# Substitutions in a nanobody against an OB-fold protein

The target is a nucleic acid binding OB-fold protein (tRNA/helicase-type) from Thermoproteota.

Target sequence: MSESVTKIINLKPGMENINTAVRVLEALGTRTIDTKAGTRTLGEYIVGDDTGRVKLVVWGSKAGSLASGDVVEIRNAWVTVFKGEVQLNAGKNSSIEKLSDDAVPPADAIPDESPKAEGGAMPPRRPRSGGRFGGRGRGRGYR

Starting nanobody, numbered sequentially like the target: QVQLVESGGGLVQPGRSLRLSCAASGYSIRFAYLAWYRQAPGKQRELVASIIYEDFTDYADSVKGRFTISRDNGKNTVYLQMNSLKPEDTAVYYCNVEDGLYWGQGTQVTVSS

A model of the two together, with the target as the first chain:
Amino acid sequence: MSESVTKIINLKPGMENINTAVRVLEALGTRTIDTKAGTRTLGEYIVGDDTGRVKLVVWGSKAGSLASGDVVEIRNAWVTVFKGEVQLNAGKNSSIEKLSDDAVPPADAIPDESPKAEGGAMPPRRPRSGGRFGGRGRGRGYR
Amino acid sequence: QVQLVESGGGLVQPGRSLRLSCAASGYSIRFAYLAWYRQAPGKQRELVASIIYEDFTDYADSVKGRFTISRDNGKNTVYLQMNSLKPEDTAVYYCNVEDGLYWGQGTQVTVSS
Repeated sequence: MSESVTKIINLKPGMENINTAVRVLEALGTRTIDTKAGTRTLGEYIVGDDTGRVKLVVWGSKAGSLASGDVVEIRNAWVTVFKGEVQLNAGKNSSIEKLSDDAVPPADAIPDESPKAEGGAMPPRRPRSGGRFGGRGRGRGYR
Repeated sequence: QVQLVESGGGLVQPGRSLRLSCAASGYSIRFAYLAWYRQAPGKQRELVASIIYEDFTDYADSVKGRFTISRDNGKNTVYLQMNSLKPEDTAVYYCNVEDGLYWGQGTQVTVSS
């Protein structure tokens, strides 16, 4: 009875208040970002369910709390897009709670599919957006 | 459909201030990666300022202390307060959401005497 959980393959840009059940497939490490305004810590993971895989970013005090093989419910998560990829995020107002190991398929049964950012076409990377190339070069002198 | 509409650009004298706005529709900015970029003629587009989760901000060295990025989640709007403007700040300024996924049309800022 997981009717309130969001499946990984259905994650899309703009989604928030996401509840999902996942297996941690890989721990990618933690990073600390120091600024004059303060320190921010994040942990990065690959997680999955029966529909696919996605990068998870865990912000704050929970950043290093997950290990490969963990099965968890994440509540109040959200999606961002970074470098053209959908990412799942959990922050201080999210919860991460252990589930029984059989709540999510084993790693070898989790598809190697990932949610897509909107469009599917190559997202534009400026500087060429807006038609600026060599000043006036619309179709002339460039390739 | 996602739309980002910049406003607030214009022609100003050096040392003056402008406030840019980027009103988003069709997408909540509440948790998004949000940024302002700029592009002067003949130059590459450059990141000016960004704001992420819990209002952690970052700035290009050339604008630190002069520019402030902020947002109002209730109005779904991102701002760039630009103080102590210099001629080298002259550019088209673009609002960006989700690291290149969505772009505004741009607003011109011209700083000259």

All structures and binding effects described here are computational predictions, with no experimental measurement behind them.

## 1. E54D and F56L

With E54D and F56L in CDR2, predicted affinity is higher than for the starting nanobody. The shorter Asp54 keeps the salt bridge to target Arg40 and adds close contact and a backbone hydrogen bond with it. Leu56 retains target Ile33 but exchanges Thr35 for Trp59, a plausible hydrophobic partner. Either substitution could be responsible, and both enter the current lead.

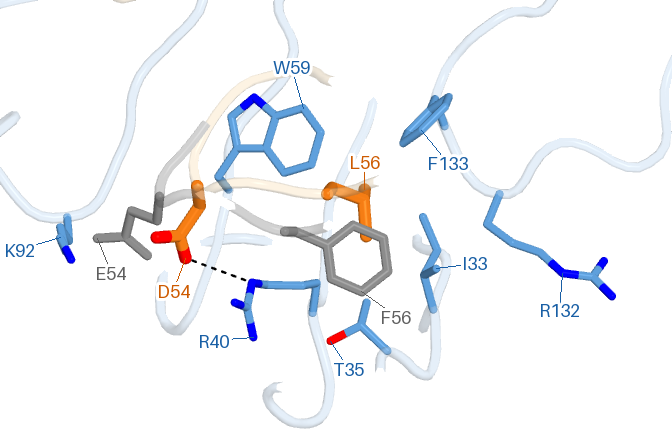
F56L and E54D near target Ile33, Thr35, Arg40 and Trp59, with old side chains in gray, new ones in orange and target residues in blue. The close-ups each come from a single predicted structure, whose polar contacts are dashed; a bond that most other predictions lack is treated as absent in the text.

## 2. D58V and L101N

Combining D58V in CDR2 with L101N in CDR3 gives a predicted loss. Leu101 lies against target Pro13, Glu118 and Gly119, whereas Asn101 meets Val81 instead, and a polar amide probably replaces the nonpolar contact poorly. Val58 only grazes target Thr35, from a position that had no stable partner. Neither substitution is kept.

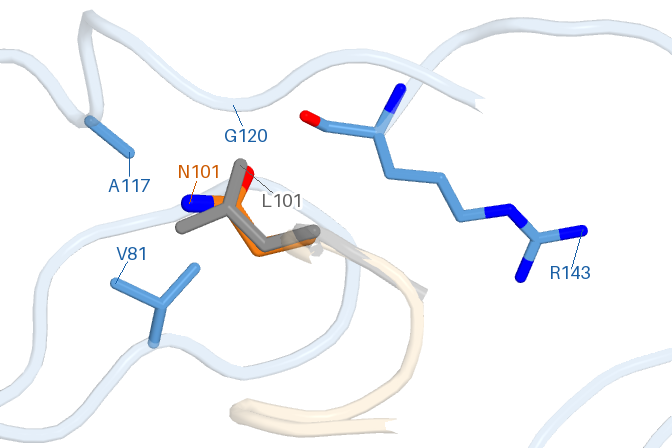
L101N near target Val81, Ala117 and Gly120, with the old binder superposed on the new pose.

## 3. Y27I and L56F

The design carrying Y27I in CDR1 and L56F in CDR2 scores far below the current lead. Ile27 still touches target Gly14, but lacks the tyrosine's hydrogen bond to that backbone and its contact with Pro13. Phe56 leaves target Ile33 and Trp59 for Thr35 and Arg40. Both sites give up hydrophobic contact, which may explain the result, and the lead stands.

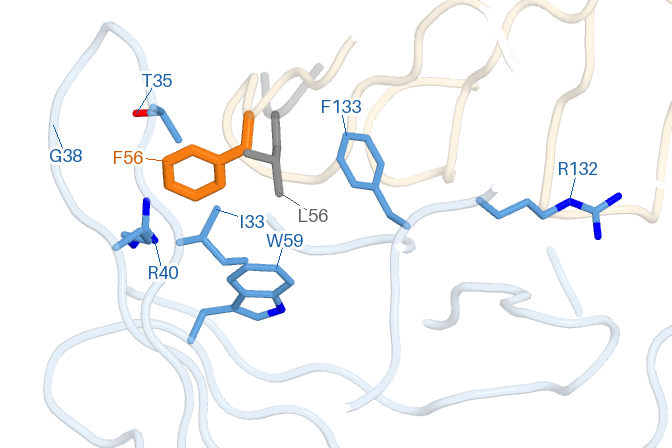
L56F among target Ile33, Thr35, Arg40 and Trp59.

## 4. L56I and D58P

L56I and D58P, both in CDR2, together outperform the current lead in silico. The β-branched Ile56 keeps target Ile33 and Trp59 while also reaching Thr35 and Arg40, suggesting a closer fit. Pro58 has no consistent partner. As the pose adjusts, binder Asp55 forms a salt bridge with target Arg40 and binder Tyr102 meets Gly119, although Asp54 loses its backbone hydrogen bond and Tyr53 its contact with target Gly91. Both substitutions are carried forward.

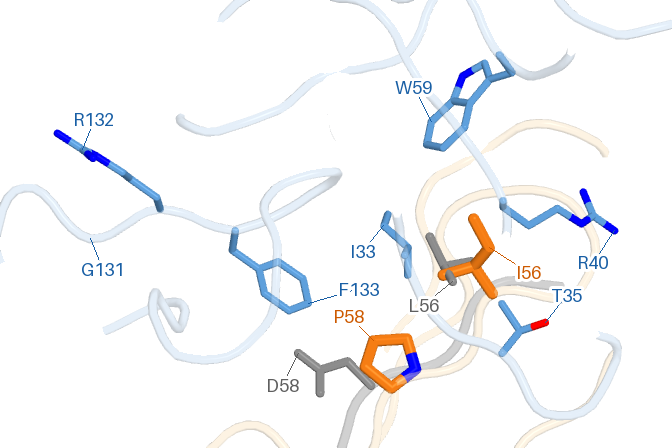
L56I and D58P, shown with target Ile33, Thr35, Arg40 and Trp59.

## 5. S28E and D99G

Predicted affinity is much lower with S28E in CDR1 and D99G in CDR3. No reliable pose emerges, so only the old contacts can be interpreted. Ser28 hydrogen-bonds to target Glu16, which a glutamate might repel. Asp99 rests against target Phe82 and hydrogen-bonds to the Lys83 backbone, using a side chain that glycine lacks. The pair is discarded.

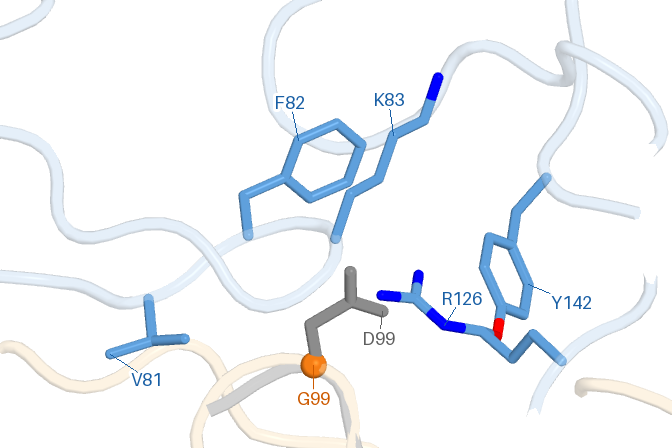
D99G near target Val81, Phe82 and Lys83, with the variant superposed on the earlier design's pose.

## 6. I52V, D99Y and L101M

A large predicted loss follows I52V in CDR2 with D99Y and L101M in CDR3. Tyr99 preserves contact with target Phe82 but not the hydrogen bond to Lys83. Met101 keeps target Pro13 and trades Glu118 and Gly119 for Val81. Val52 adds target Ile33 to its Trp59 contact, yet binder Ile56 is displaced from Ile33, Arg40 and Trp59. The cost may therefore be spread over both loops, and the lead is unchanged.

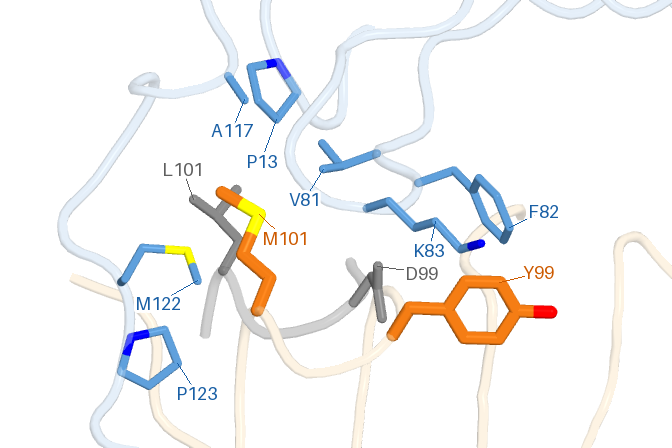
L101M and D99Y near target Pro13, Val81, Phe82 and Lys83.

## 7. S50Y and D54K

With S50Y and D54K in CDR2, the nanobody is predicted to bind far more weakly. Position 50 has no lasting target contact as either residue. Asp54 only brushes target Arg40 and Lys92 in the current lead, and Lys54 brushes Lys92 alone. These faint contacts hardly explain so large an effect, although a positive charge beside two basic residues is plausibly unfavorable. Both substitutions are dropped.

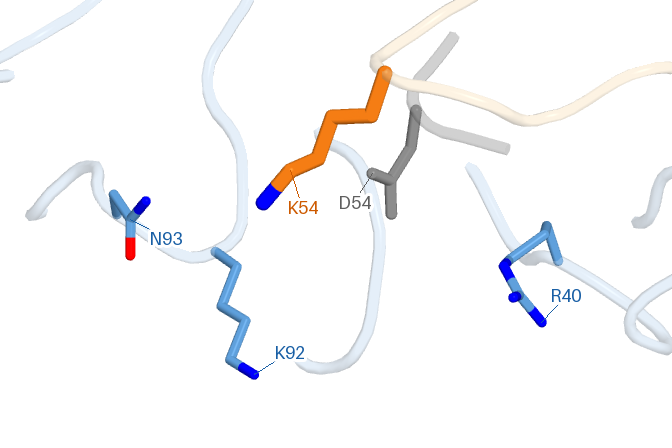
D54K beside target Arg40, Lys92 and Asn93.

## 8. Y53L and Y102A

Y53L in CDR2, paired with Y102A in CDR3, underperforms the current lead by a wide margin in silico. Tyr53 spans target Trp59 and Trp78 and hydrogen-bonds to the Lys92 backbone. Leu53 keeps only Trp59, suggesting that hydrophobicity cannot replace the ring's reach and its hydroxyl. Ala102 also forfeits the contact with target Gly119. The lead retains both tyrosines.

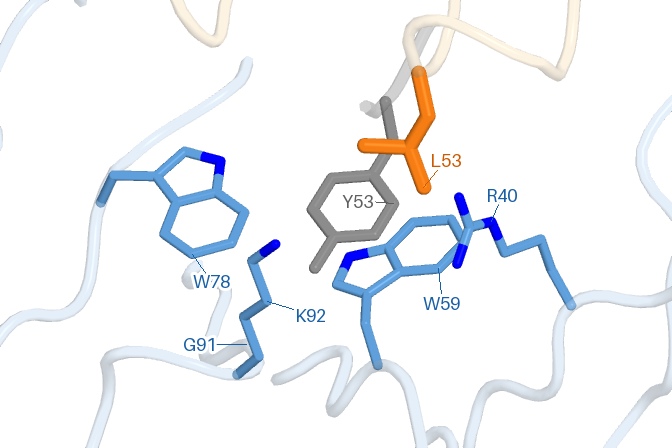
Y53L among target Trp59, Trp78, Gly91 and Lys92.

## 9. Y33N, S50R and P58D

Y33N in CDR1, with S50R and P58D in CDR2, yields a predicted gain. Tyr33 covers target Thr80, Val81 and Phe82. The smaller Asn33 stays against Thr80 and hydrogen-bonds to the Val81 backbone, as suits an amide beside a strand. Arg50 lightly touches target Phe82, and the restored Asp58 has no stable partner.

Binder Tyr53 regains target Gly91 and Asp54 recovers its backbone hydrogen bond to Arg40, while the Asp55 salt bridge disappears. The benefit cannot be assigned to one substitution, and all three pass into the current lead.

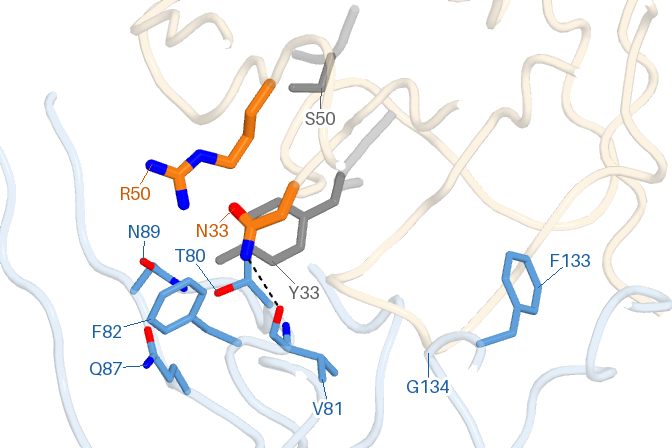
Y33N and S50R near target Thr80, Val81 and Phe82.

## 10. Y27F, F31W and D99E

The design with Y27F and F31W in CDR1 and D99E in CDR3 scores below the current lead. Phe27 keeps target Pro13 and Gly14 but has no hydroxyl for the backbone hydrogen bond. The longer Glu99 touches target Val81 and Phe82 and misses the bond to Lys83. Trp31 retains target Glu16 and Trp78 and adds a hydrogen bond to Glu16, but binder Ser28 and Asp54 lose theirs. The net loss of polar interactions may account for the result, and nothing is adopted.

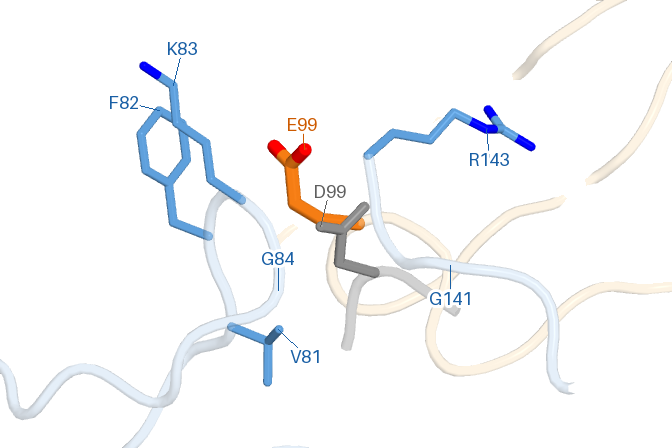
D99E near target Val81, Phe82, Lys83 and Gly84.

## 11. N33Y, I56E and L101T

N33Y, I56E and L101T, one in each CDR, leave predicted affinity much lower. Tyr33 recovers its broader contact at the expense of the hydrogen bond to target Val81. Glu56 forms a salt bridge with target Arg40 but abandons Ile33 and Trp59, while Thr101 leaves Pro13 and Gly119 for marginal contacts. Even with another salt bridge, from binder Asp54 to target Lys92, charge pairing apparently fails to compensate. The lead stays as it is.

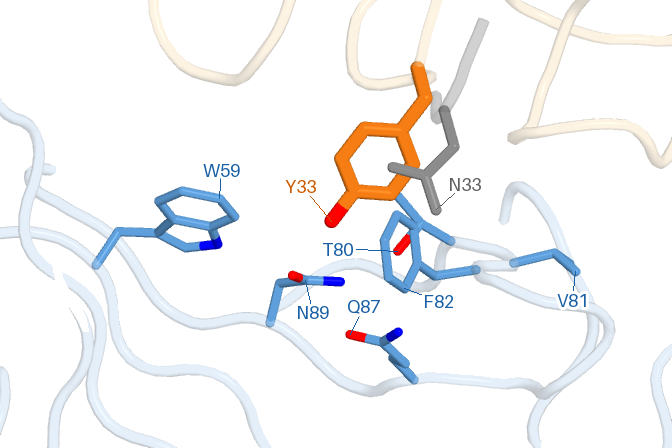
N33Y near target Thr80, Val81 and Phe82.

## 12. Y53S and D99E

Introducing Y53S in CDR2 and D99E in CDR3 produces a large predicted loss. Ser53 scarcely reaches target Trp78 and gives up Trp59, Gly91 and the Lys92 hydrogen bond, presumably because it is too small. Glu99 again lacks the bond to target Lys83, and binder Ser28 loses its bond to Glu16. The milder result of design 10, which shares D99E, hints that Tyr53 matters considerably. Neither substitution is retained.

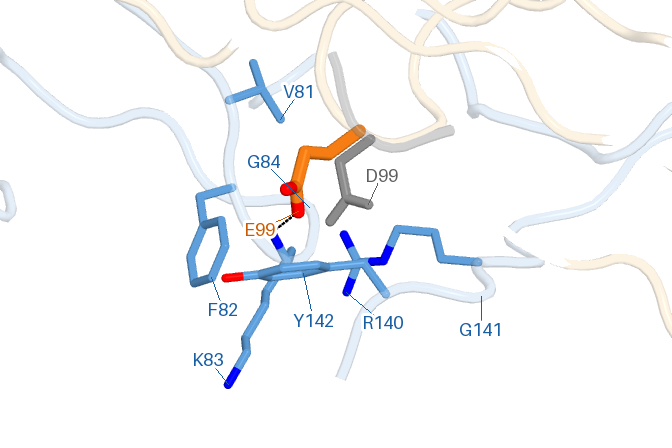
D99E alongside target Val81, Phe82 and Lys83.

## 13. Y27H and Y102V

A nanobody bearing Y27H in CDR1 and Y102V in CDR3 is predicted to bind much more weakly. His27 preserves the hydrogen bond to target Gly14 but not the contact with Pro13, so that bond alone may be insufficient. Val102 loses target Gly120. In the shifted pose, binder Ser28 and Tyr53 also lose their hydrogen bonds, and the design is set aside.

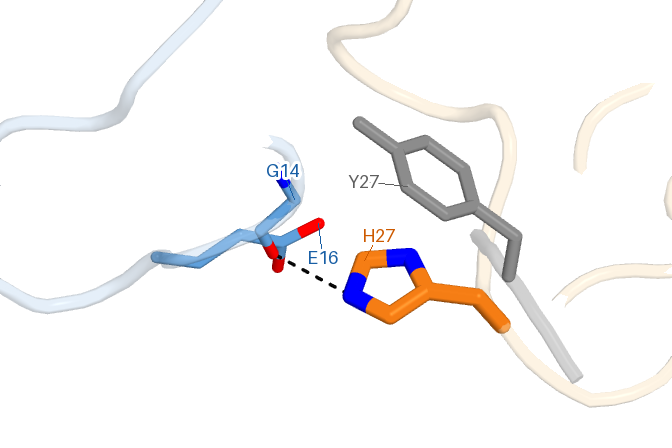
Y27H near target Gly14 and Glu16, with the old binder superposed on the new pose.

## 14. N33H and L101T

N33H in CDR1 and L101T in CDR3 jointly underperform the current lead in silico. His33 keeps target Thr80 and the Val81 hydrogen bond, and adds Phe82. Thr101 exchanges Pro13 and Gly119 for glancing contacts with target Val81 and Ala121. This makes the shorter, more polar threonine the likelier cause, although it is not tested alone. The lead is kept.

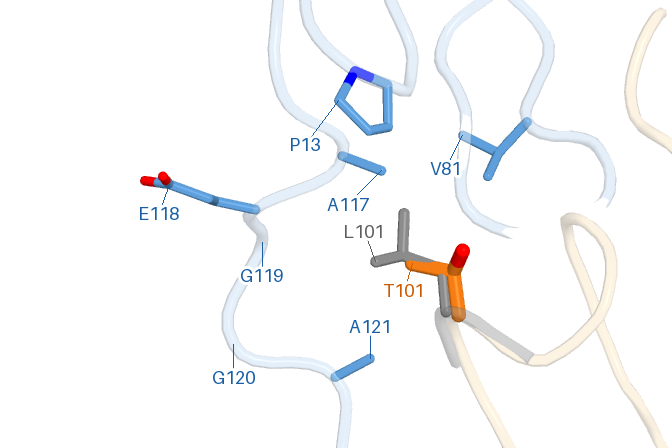
L101T near target Pro13, Val81, Gly119 and Ala121.

## 15. S28T and Y53R

With S28T in CDR1 and Y53R in CDR2, the design scores far below the current lead. Thr28 remains just within reach of target Glu16, without the serine's hydrogen bond. Arg53 keeps only target Trp59, and its charge may be ill suited to the neighborhood of Lys92. Binder Asp54 also loses its close contact and backbone bond with target Arg40, and Ile56 leaves Ile33. Both substitutions are rejected.

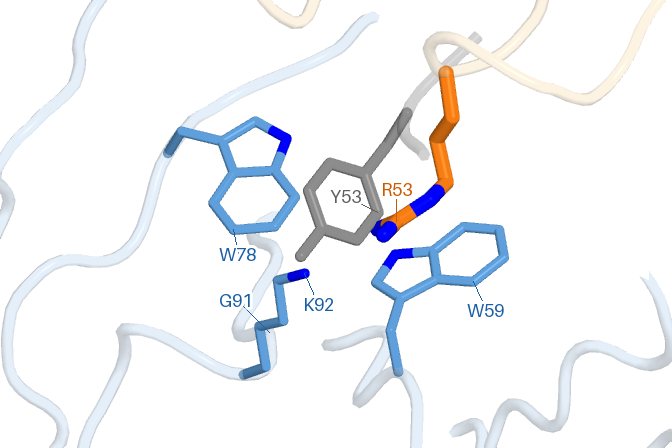
Y53R among target Trp59, Trp78, Gly91 and Lys92.

## What the predictions favor

Design 9 is the best overall, with a confidently modelled interface and a predicted affinity far above that of the starting nanobody. Its net substitutions are Y33N, S50R, E54D and F56I.

Final sequence: QVQLVESGGGLVQPGRSLRLSCAASGYSIRFANLAWYRQAPGKQRELVARIIYDDITDYADSVKGRFTISRDNGKNTVYLQMNSLKPEDTAVYYCNVEDGLYWGQGTQVTVSS

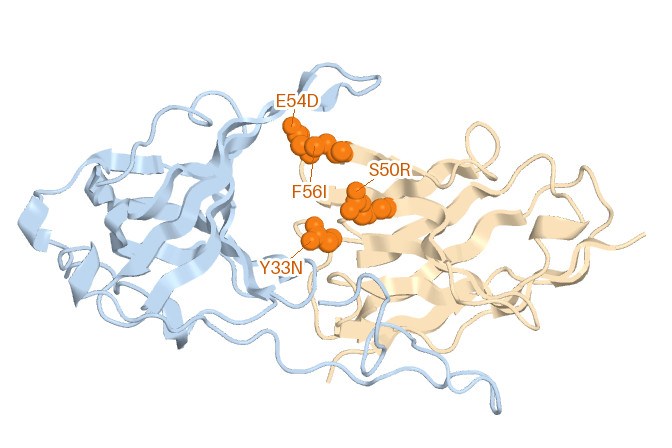
The final complex, with the target in pale blue, the binder in pale orange and side chains that differ from the start as orange spheres.

Because substitutions were made in groups, the preferences at individual positions are inferences. In CDR1, the predictions favor tyrosine at 27, which both covers target Pro13 and hydrogen-bonds to Gly14. Ser28 and Arg30 supply polar partners for target Glu16, Phe31 lies against Trp78, and a compact asparagine at 33 bonds to the Val81 backbone.

In CDR2, they favor tyrosine at 53 across target Trp59 and Trp78, aspartate at 54 beside Arg40, and a branched aliphatic residue at 56 against Ile33 and Trp59. Positions 50 and 58 make little direct contact.

In CDR3, Glu98 and Asp99 hydrogen-bond to the backbones of target Val81 and Lys83, with aspartate apparently the best-suited length at 99. Leu101 meets target Pro13 and Gly119, while Tyr102 and framework Trp103 contact Gly120 and Pro123.

The predictions argue against replacing the tyrosines at 27, 53 and 102, or altering Ser28 and Asp99. They also disfavor a positive charge at 54, an acidic or aromatic residue at 56, and a short polar side chain at 101.